# Minibinder replacements against Desmophyllum pertusum adenylate cyclase type 10

Target, adenylate cyclase type 10 (possibly one domain): MSVHGFVKIVEFWLLKLHDDGKNKQNEHEVHKALKRLKDALHHHPLFDARRLHLLAYHNLLRGKKDKCKAKLRKCCSRSKRMGLWLEVEWANKNMKEWFNDEKESEESEKGYQGTSMFTLPKPTRD

Starting binder: MSSFDDALSKLYGKHYDFFREHGYSEKKFDKFTRIVFKYLKKNDPKSEEEIKKVFKKAFIEFLKEQ

Co-folded model of the target and the binder:
Amino acid sequence: MSVHGFVKIVEFWLLKLHDDGKNKQNEHEVHKALKRLKDALHHHPLFDARRLHLLAYHNLLRGKKDKCKAKLRKCCSRSKRMGLWLEVEWANKNMKEWFNDEKESEESEKGYQGTSMFTLPKPTRD
Amino acid sequence: MSSFDDALSKLYGKHYDFFREHGYSEKKFDKFTRIVFKYLKKNDPKSEEEIKKVFKKAFIEFLKEQ
């Protein structure tokens, strides 16, 4: 089973948790999927940037904004070092949308063109 | 017996391999999986067969948008 399958399962359950954040089963499924992904990535550090991005989003959905920002910055740093420019673009866009921060990335407008298809929706209040 | 997560993970992995073998970019694969998510929400499939139909429908829509 490919690592990409595990990544997409985490994304699925995170989006379900976003839609119904009070559903404890969705929270349980997110934790289970993240563990499966981490285990699958044990010796594959190149894929860890996406896992950090997903962890950031999970922290955002749980209201842990400082942890979210920390994970997102780490995701950006690893992605830049590894040349994963789509991940950098996606992380910068999510940072701006999630926090409405004005100056998080000084190089975002010089980045790669193209609409990102991987944008994770900001949690609704309550 | 196959769980919902196992069926989804297997189908995502299979389609990722197909996209890579046929020269589709990571961006195109991510676009495809967003269409899959749209139909997973809309159709609320309960069985592996229903999930397979979701992937087939999403792939057809992806191809039309090429």

All structures and binding effects here were predicted from computer models, not measured.

## Trial 1: D6L, L8I, Y16M, K31P

These four replacements gave a far poorer predicted binder, which could not be placed reliably. In the binder's first helix, D6 had formed a salt bridge with target R36, L8 had packed against target I9 and F12, and Y16 had hydrogen-bonded to target H4. Leucine and methionine cannot supply those polar interactions, and proline may have disrupted the second helix.

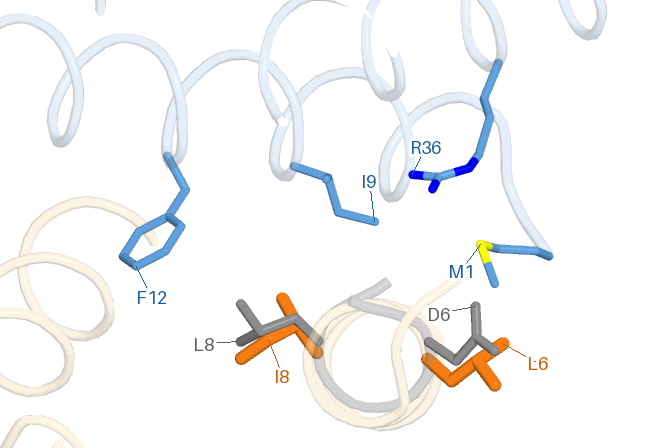
Binder L8I and D6L near target I9, F12 and R36, with old side chains gray, new ones orange and target residues blue. These views use one predicted model apiece and draw its polar contacts as dashes; the text goes by what most predictions agree on, which may be fewer bonds.

## Trial 2: D6V, F29E, R34M

Predicted affinity decreased, and the binding position became uncertain. Valine removed the charge that had paired with target R36. In the second helix, glutamate replaced a ring resting against target K8, and methionine could not reproduce R34's hydrogen bond to the backbone of target T119.

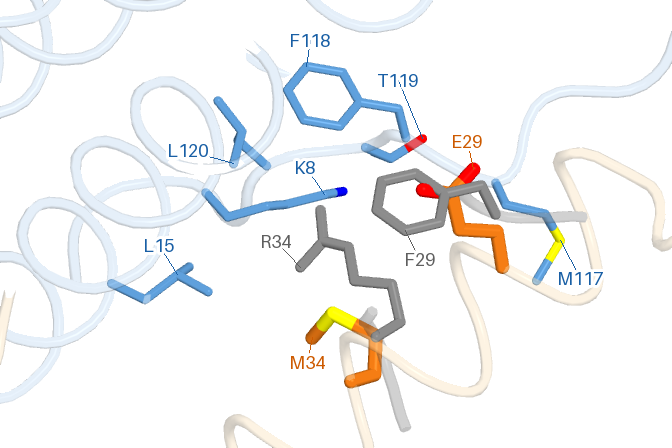
Binder R34M and F29E near target K8 and T119.

## Trial 3: Y12E, D30M, R34S

This variant was far inferior by the score and had no dependable pose. Target K8 had been flanked by the ring of binder Y12 and a salt bridge from binder D30. Removing both plausibly undermined that site, although R34S could also have contributed.

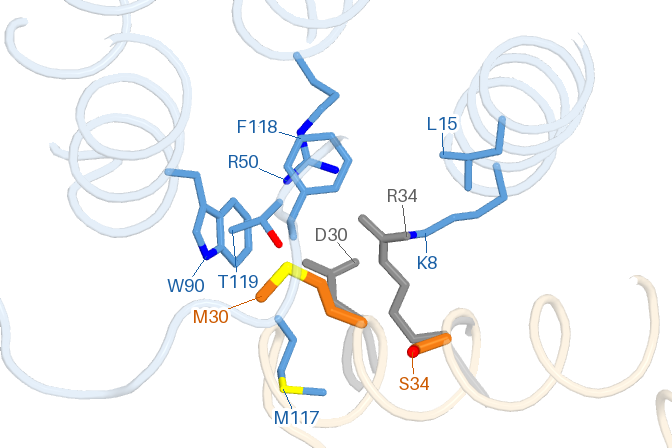
Binder D30M and R34S, overlaid on the earlier pose, near target K8, M117 and T119.

## Trial 4: Y12F, K27E, D30N

Predicted affinity increased, and this became the parent sequence. Binder F12, lacking tyrosine's hydroxyl, packed against target I9 as well as K8. Binder N30 traded the salt bridge for a hydrogen bond to target K8 and also met target M117, so a negative charge was apparently unnecessary there. Binder E27 only grazed the target.

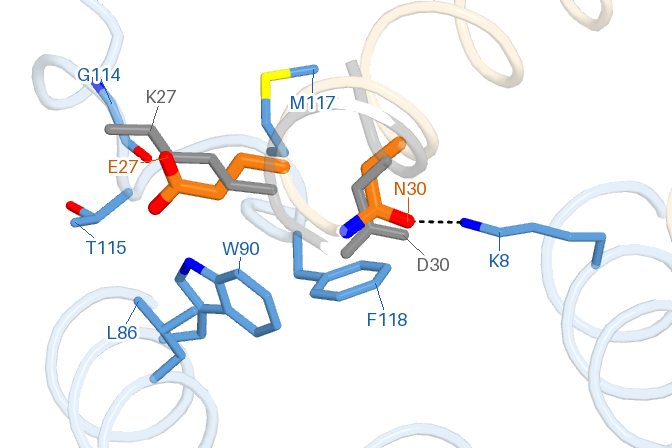
Binder D30N and K27E near target K8, L86 and M117.

## Trial 5: F4Q, L8E, E26I

The combination was predicted to be very damaging, leaving no credible placement. Binder F4 and L8 had covered a hydrophobic patch of target I9, F12 and W13, which polar side chains would probably suit poorly. E26I made the opposite exchange, removing the charge that had paired with target R50.

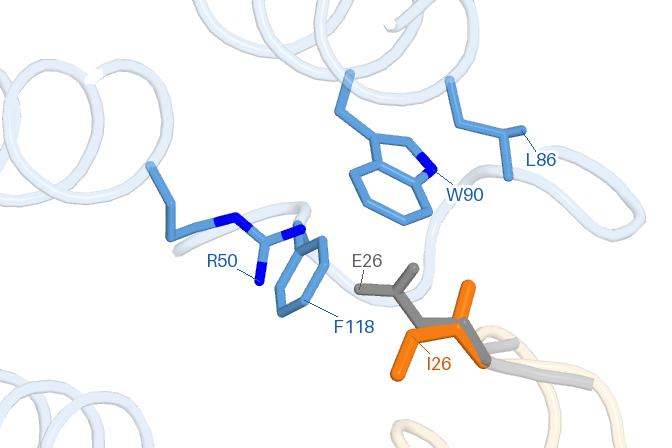
Binder E26I, overlaid on the earlier pose, near target R50, L86 and W90.

## Trial 6: F29K, R34Y

Predicted affinity decreased sharply, and the model could not settle on a pose. F29K put a positive charge where a ring had lain against target K8, possibly causing repulsion. R34Y removed the arginine that, in this parent, had hydrogen-bonded to the backbone of target M117.

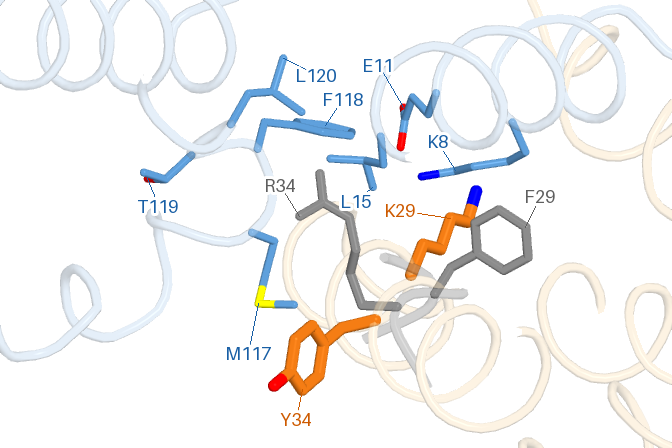
Binder R34Y and F29K near target K8 and M117.

## Trial 7: F12Y, R34A

The pair made a poorer predicted binder. Binder Y12 touched target K8 and I9 just as phenylalanine had, but A34 offered no backbone hydrogen bond, and binder F37 lost contact with target E11. Placing a hydroxyl against nonpolar surface may have carried a cost, though the two replacements could not be separated.

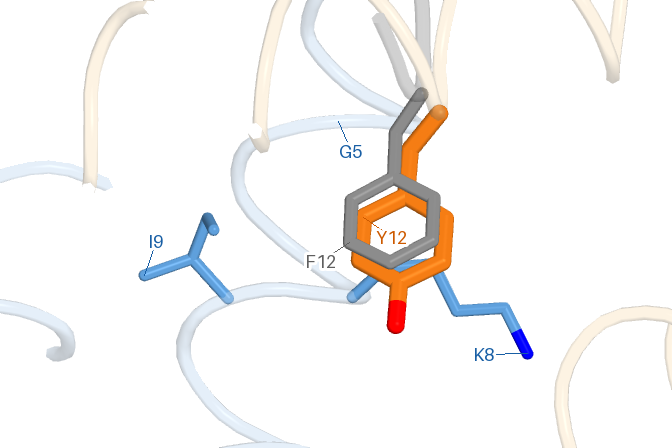
Binder F12Y near target G5, K8 and I9.

## Trial 8: G13D, K41R

These replacements were predicted to be advantageous and entered the parent sequence. Binder G13, in the first helix, had hardly reached the target. Aspartate hydrogen-bonded to target S2 and to the backbone of S2 and G5, at the start of a target helix where exposed amides commonly welcome a carboxylate. Binder R41 kept lysine's salt bridge to target D19 and added packing against target L15.

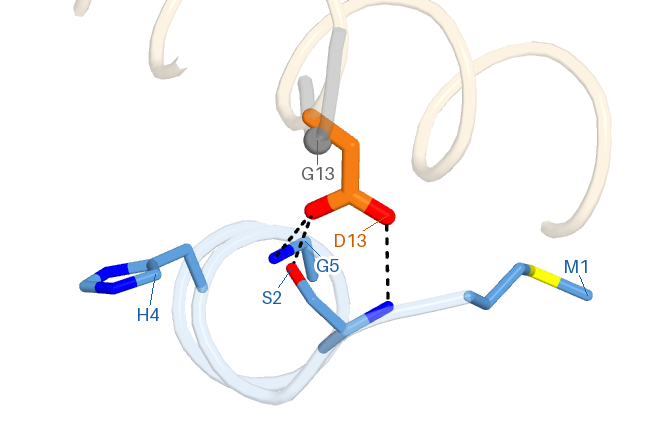
Binder G13D near target S2, H4 and G5.

## Trial 9: F4H, F12N, D13I, D44N

The result was a much poorer predicted binder with no trustworthy pose. Two nonpolar binder rings became polar side chains, isoleucine could not make D13's hydrogen bonds, and the loop replacement D44N removed the charge paired with target K16. Any of these might have mattered.

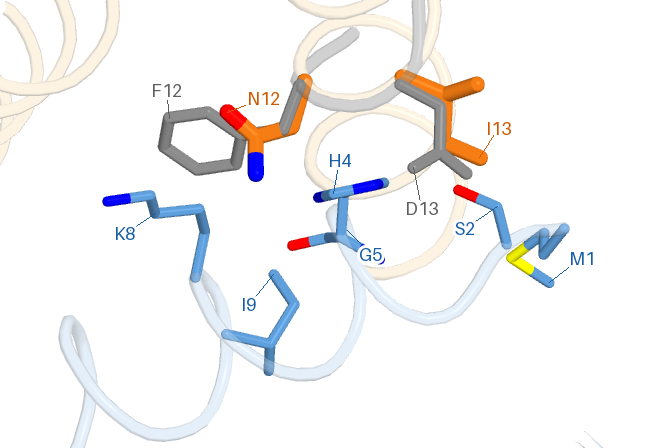
Binder D13I and F12N, overlaid on the earlier pose, near target S2, G5 and K8.

## Trial 10: F12E, F37G

By the score, this pair was far inferior. Binder F37 had spanned target K8, E11, F12 and L15, whereas glycine made no lasting contact. The binder shifted, its E12 hydrogen-bonded to target H4, and its Y16 lost the bond to that histidine. The two rings had probably helped seat the binder.

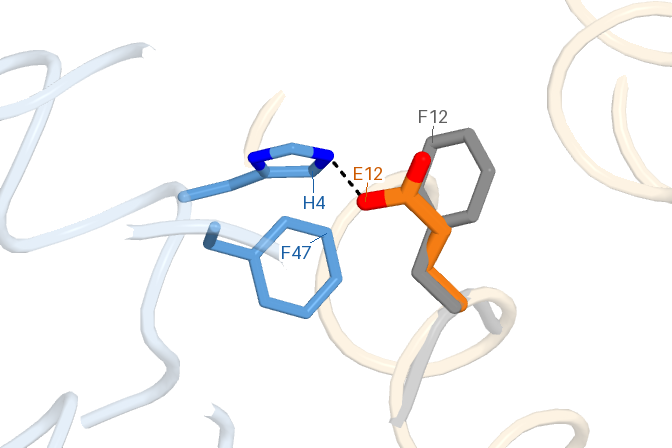
Binder F12E near target H4 and F47, with the old binder overlaid on the new pose.

## Trial 11: S9I, R34Q

This better predicted binder became the parent sequence. Binder I9 kept serine's contacts with target G5 and I9 and added target F6, a sensible match for a branched hydrophobic side chain. Binder Q34 only brushed target F118 and T119, so arginine's backbone hydrogen bond appeared dispensable.

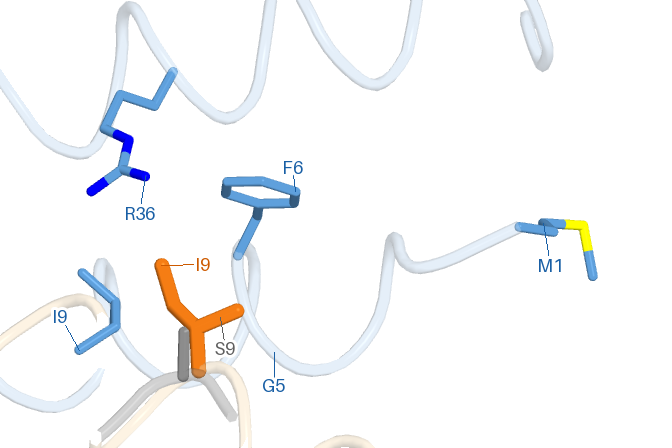
Binder S9I near target G5, F6 and I9.

## Trial 12: T33S, F37L

Both replacements were predicted to be tolerated, with no clear gain, and the parent stayed. Binder S33 still packed against target K8 but lost threonine's hydrogen bond. Binder L37 gave up target K8 and E11 while retaining F12 and L15, suggesting that the hydrophobic contacts were the important ones.

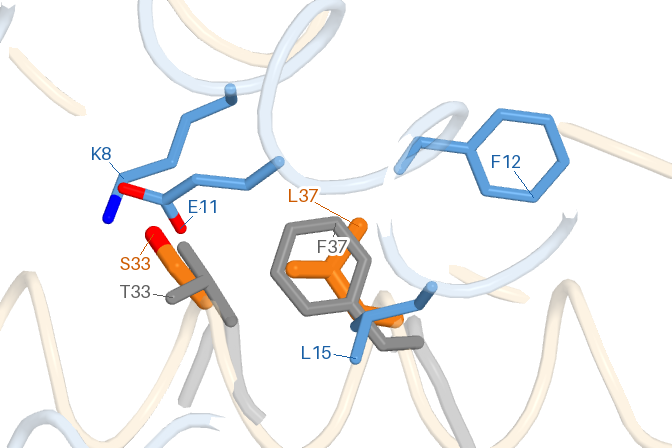
Binder F37L and T33S near target K8, E11, F12 and L15.

## Trial 13: K31Q, T33S

Predicted affinity was essentially unchanged, and neither replacement was kept. Binder K31 had skimmed target S116, while glutamine packed against target M117. Binder S33 again lacked the hydrogen bond to target K8, which therefore seemed nonessential.

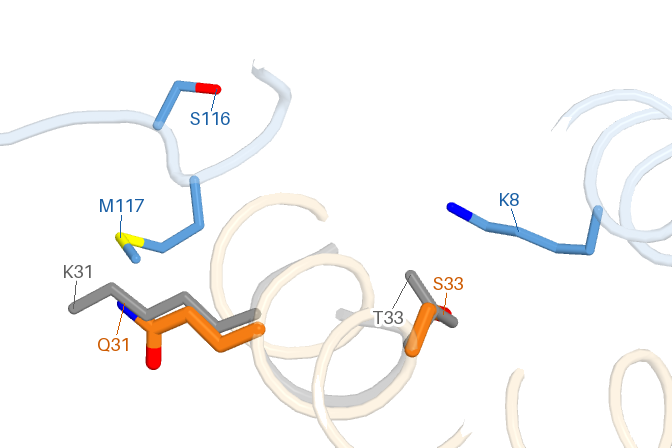
Binder T33S and K31Q near target K8, S116 and M117.

## Trial 14: M1S, E27R, D44E, S47T

The variant was superior by the score, and all four replacements were carried forward. Binder E27 had rested on target M117; arginine instead formed a salt bridge with target E89 and packed against L86. Neighboring binder E26 gained packing on target L86 and W90. The other replacements lay in loops with little or no contact, making E27R the likeliest contributor, though it was not tested alone.

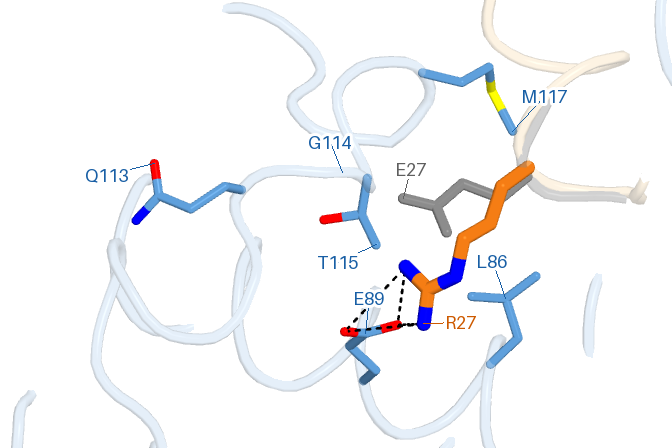
Binder E27R near target L86, E89 and M117.

## Trial 15: D6S, F29L, F37W

A large decrease in predicted affinity followed. Binder S6 lost the salt bridge to target R36, although binder D5 picked it up, and binder L29 moved from target K8 to H4. Binder W37 kept all of phenylalanine's partners, yet binder D13, Y16 and T33 each lost a hydrogen bond. The changed ring sizes may have disturbed the fit.

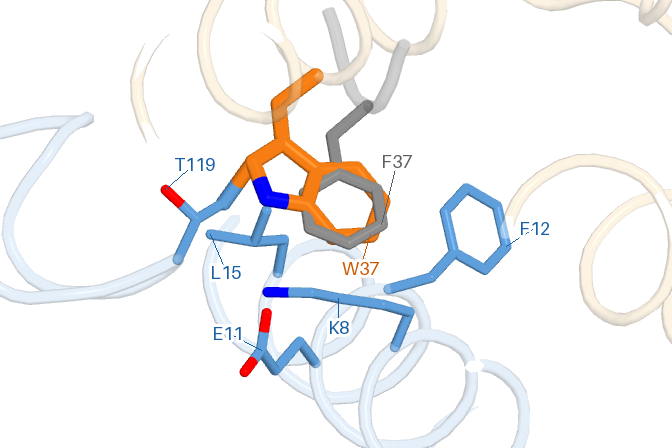
Binder F37W near target K8, E11, F12 and L15.

## Trial 16: S1R, F37R

This pair was predicted to be strongly damaging. Binder R1 made no persistent contact. Binder R37 gained a salt bridge to target E11, but lost packing on target F12 and sat near the positive charge of target K8. The new ion pair was probably poor compensation for a hydrophobic ring.

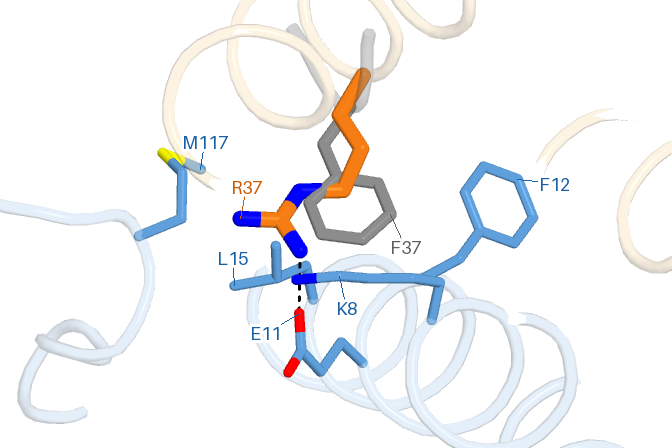
Binder F37R near target K8, E11, F12 and L15.

## Trial 17: F12W, R27D, F37D, R41K

Predicted affinity decreased greatly. Binder W12 touched more of the target, and binder D37 formed a salt bridge with target K8, but the hydrophobic packing at position 37 vanished. Binder D27 turned from target E89 to T115 and S116, while binder K41 scarcely reached target D19. The losses apparently outweighed the new contacts.

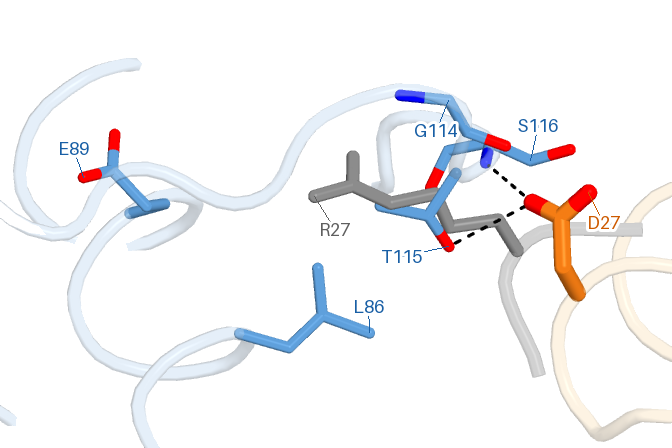
Binder R27D near target E89, T115 and S116.

## Trial 18: I9L, F12Y

These conservative replacements produced a far poorer predicted binder. Binder L9 exchanged target I9 for M1, binder Y12 packed against target K8 and I9, and binder D13 lost its hydrogen bond to the backbone of target G5. Such modest contact changes did not explain the size of the drop.

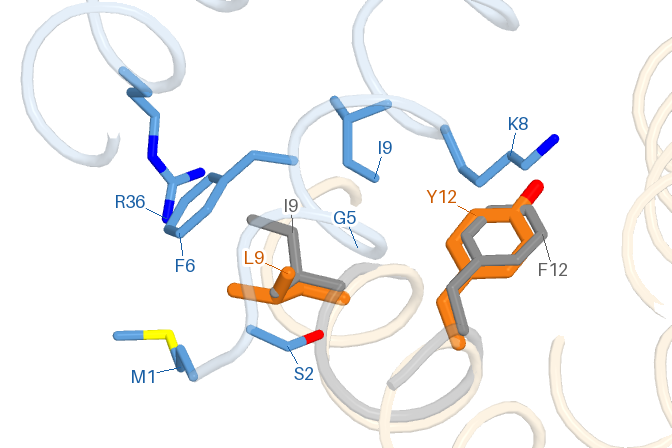
Binder I9L and F12Y near target M1, G5, K8 and I9.

## Trial 19: D13H, R41Y

The variant was inferior by the score. Binder H13 hydrogen-bonded to the backbone of target S2 and G5, and binder Y41 replaced the salt bridge to target D19 with a hydrogen bond. Binder Y16 lost its bond to target H4. The original charged residues may have complemented these sites better.

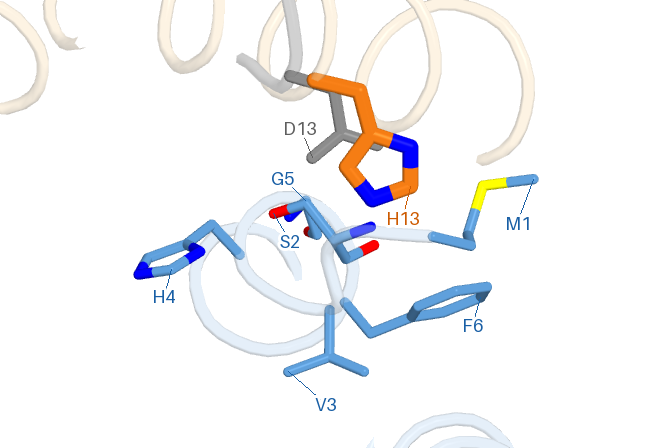
Binder D13H near target S2, G5 and F6.

## What the predictions favor

The best design came from trial 14. It had a confidently modelled interface and was far superior to the start by the score.

Final binder: SSSFDDALIKLFDKHYDFFREHGYSERKFNKFTQIVFKYLRKNEPKTEEEIKKVFKKAFIEFLKEQ

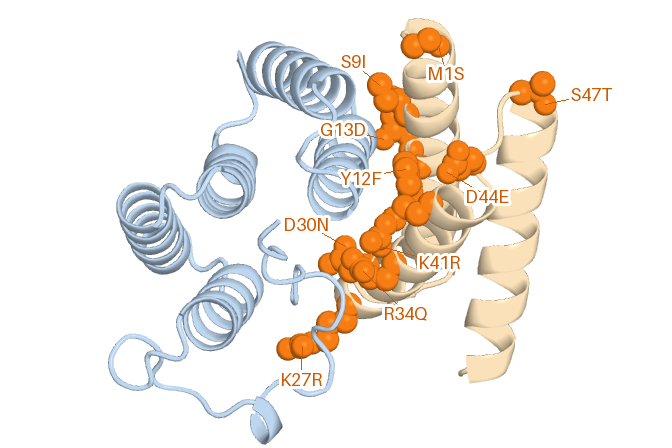
The final complex, with the target pale blue, the binder pale orange and side chains that differ from the start as orange spheres.

The predictions favor hydrophobic coverage of the target's first helix. Binder F4, L8, I9, F37 and L40 together covered target F6, I9, F12, W13 and L15. Isoleucine was preferred at binder position 9, while position 37 accepted phenylalanine or leucine. Around target K8, the favored arrangement was phenylalanine at binder positions 12 and 29, asparagine at 30, and threonine or serine at 33.

Around that core, the models favor matched polar partners: binder D13 with target S2 and G5, and binder Y16 with target H4. Salt bridges joined binder D6, E26, R27 and R41 to target R36, R50, E89 and D19, respectively.

The predictions argue against charged or polar residues at the hydrophobic positions, glycine or tryptophan at binder 37, and a return to tyrosine at binder 12, even where these create new contacts. Every trial combined replacements, so each single-position preference remains an inference.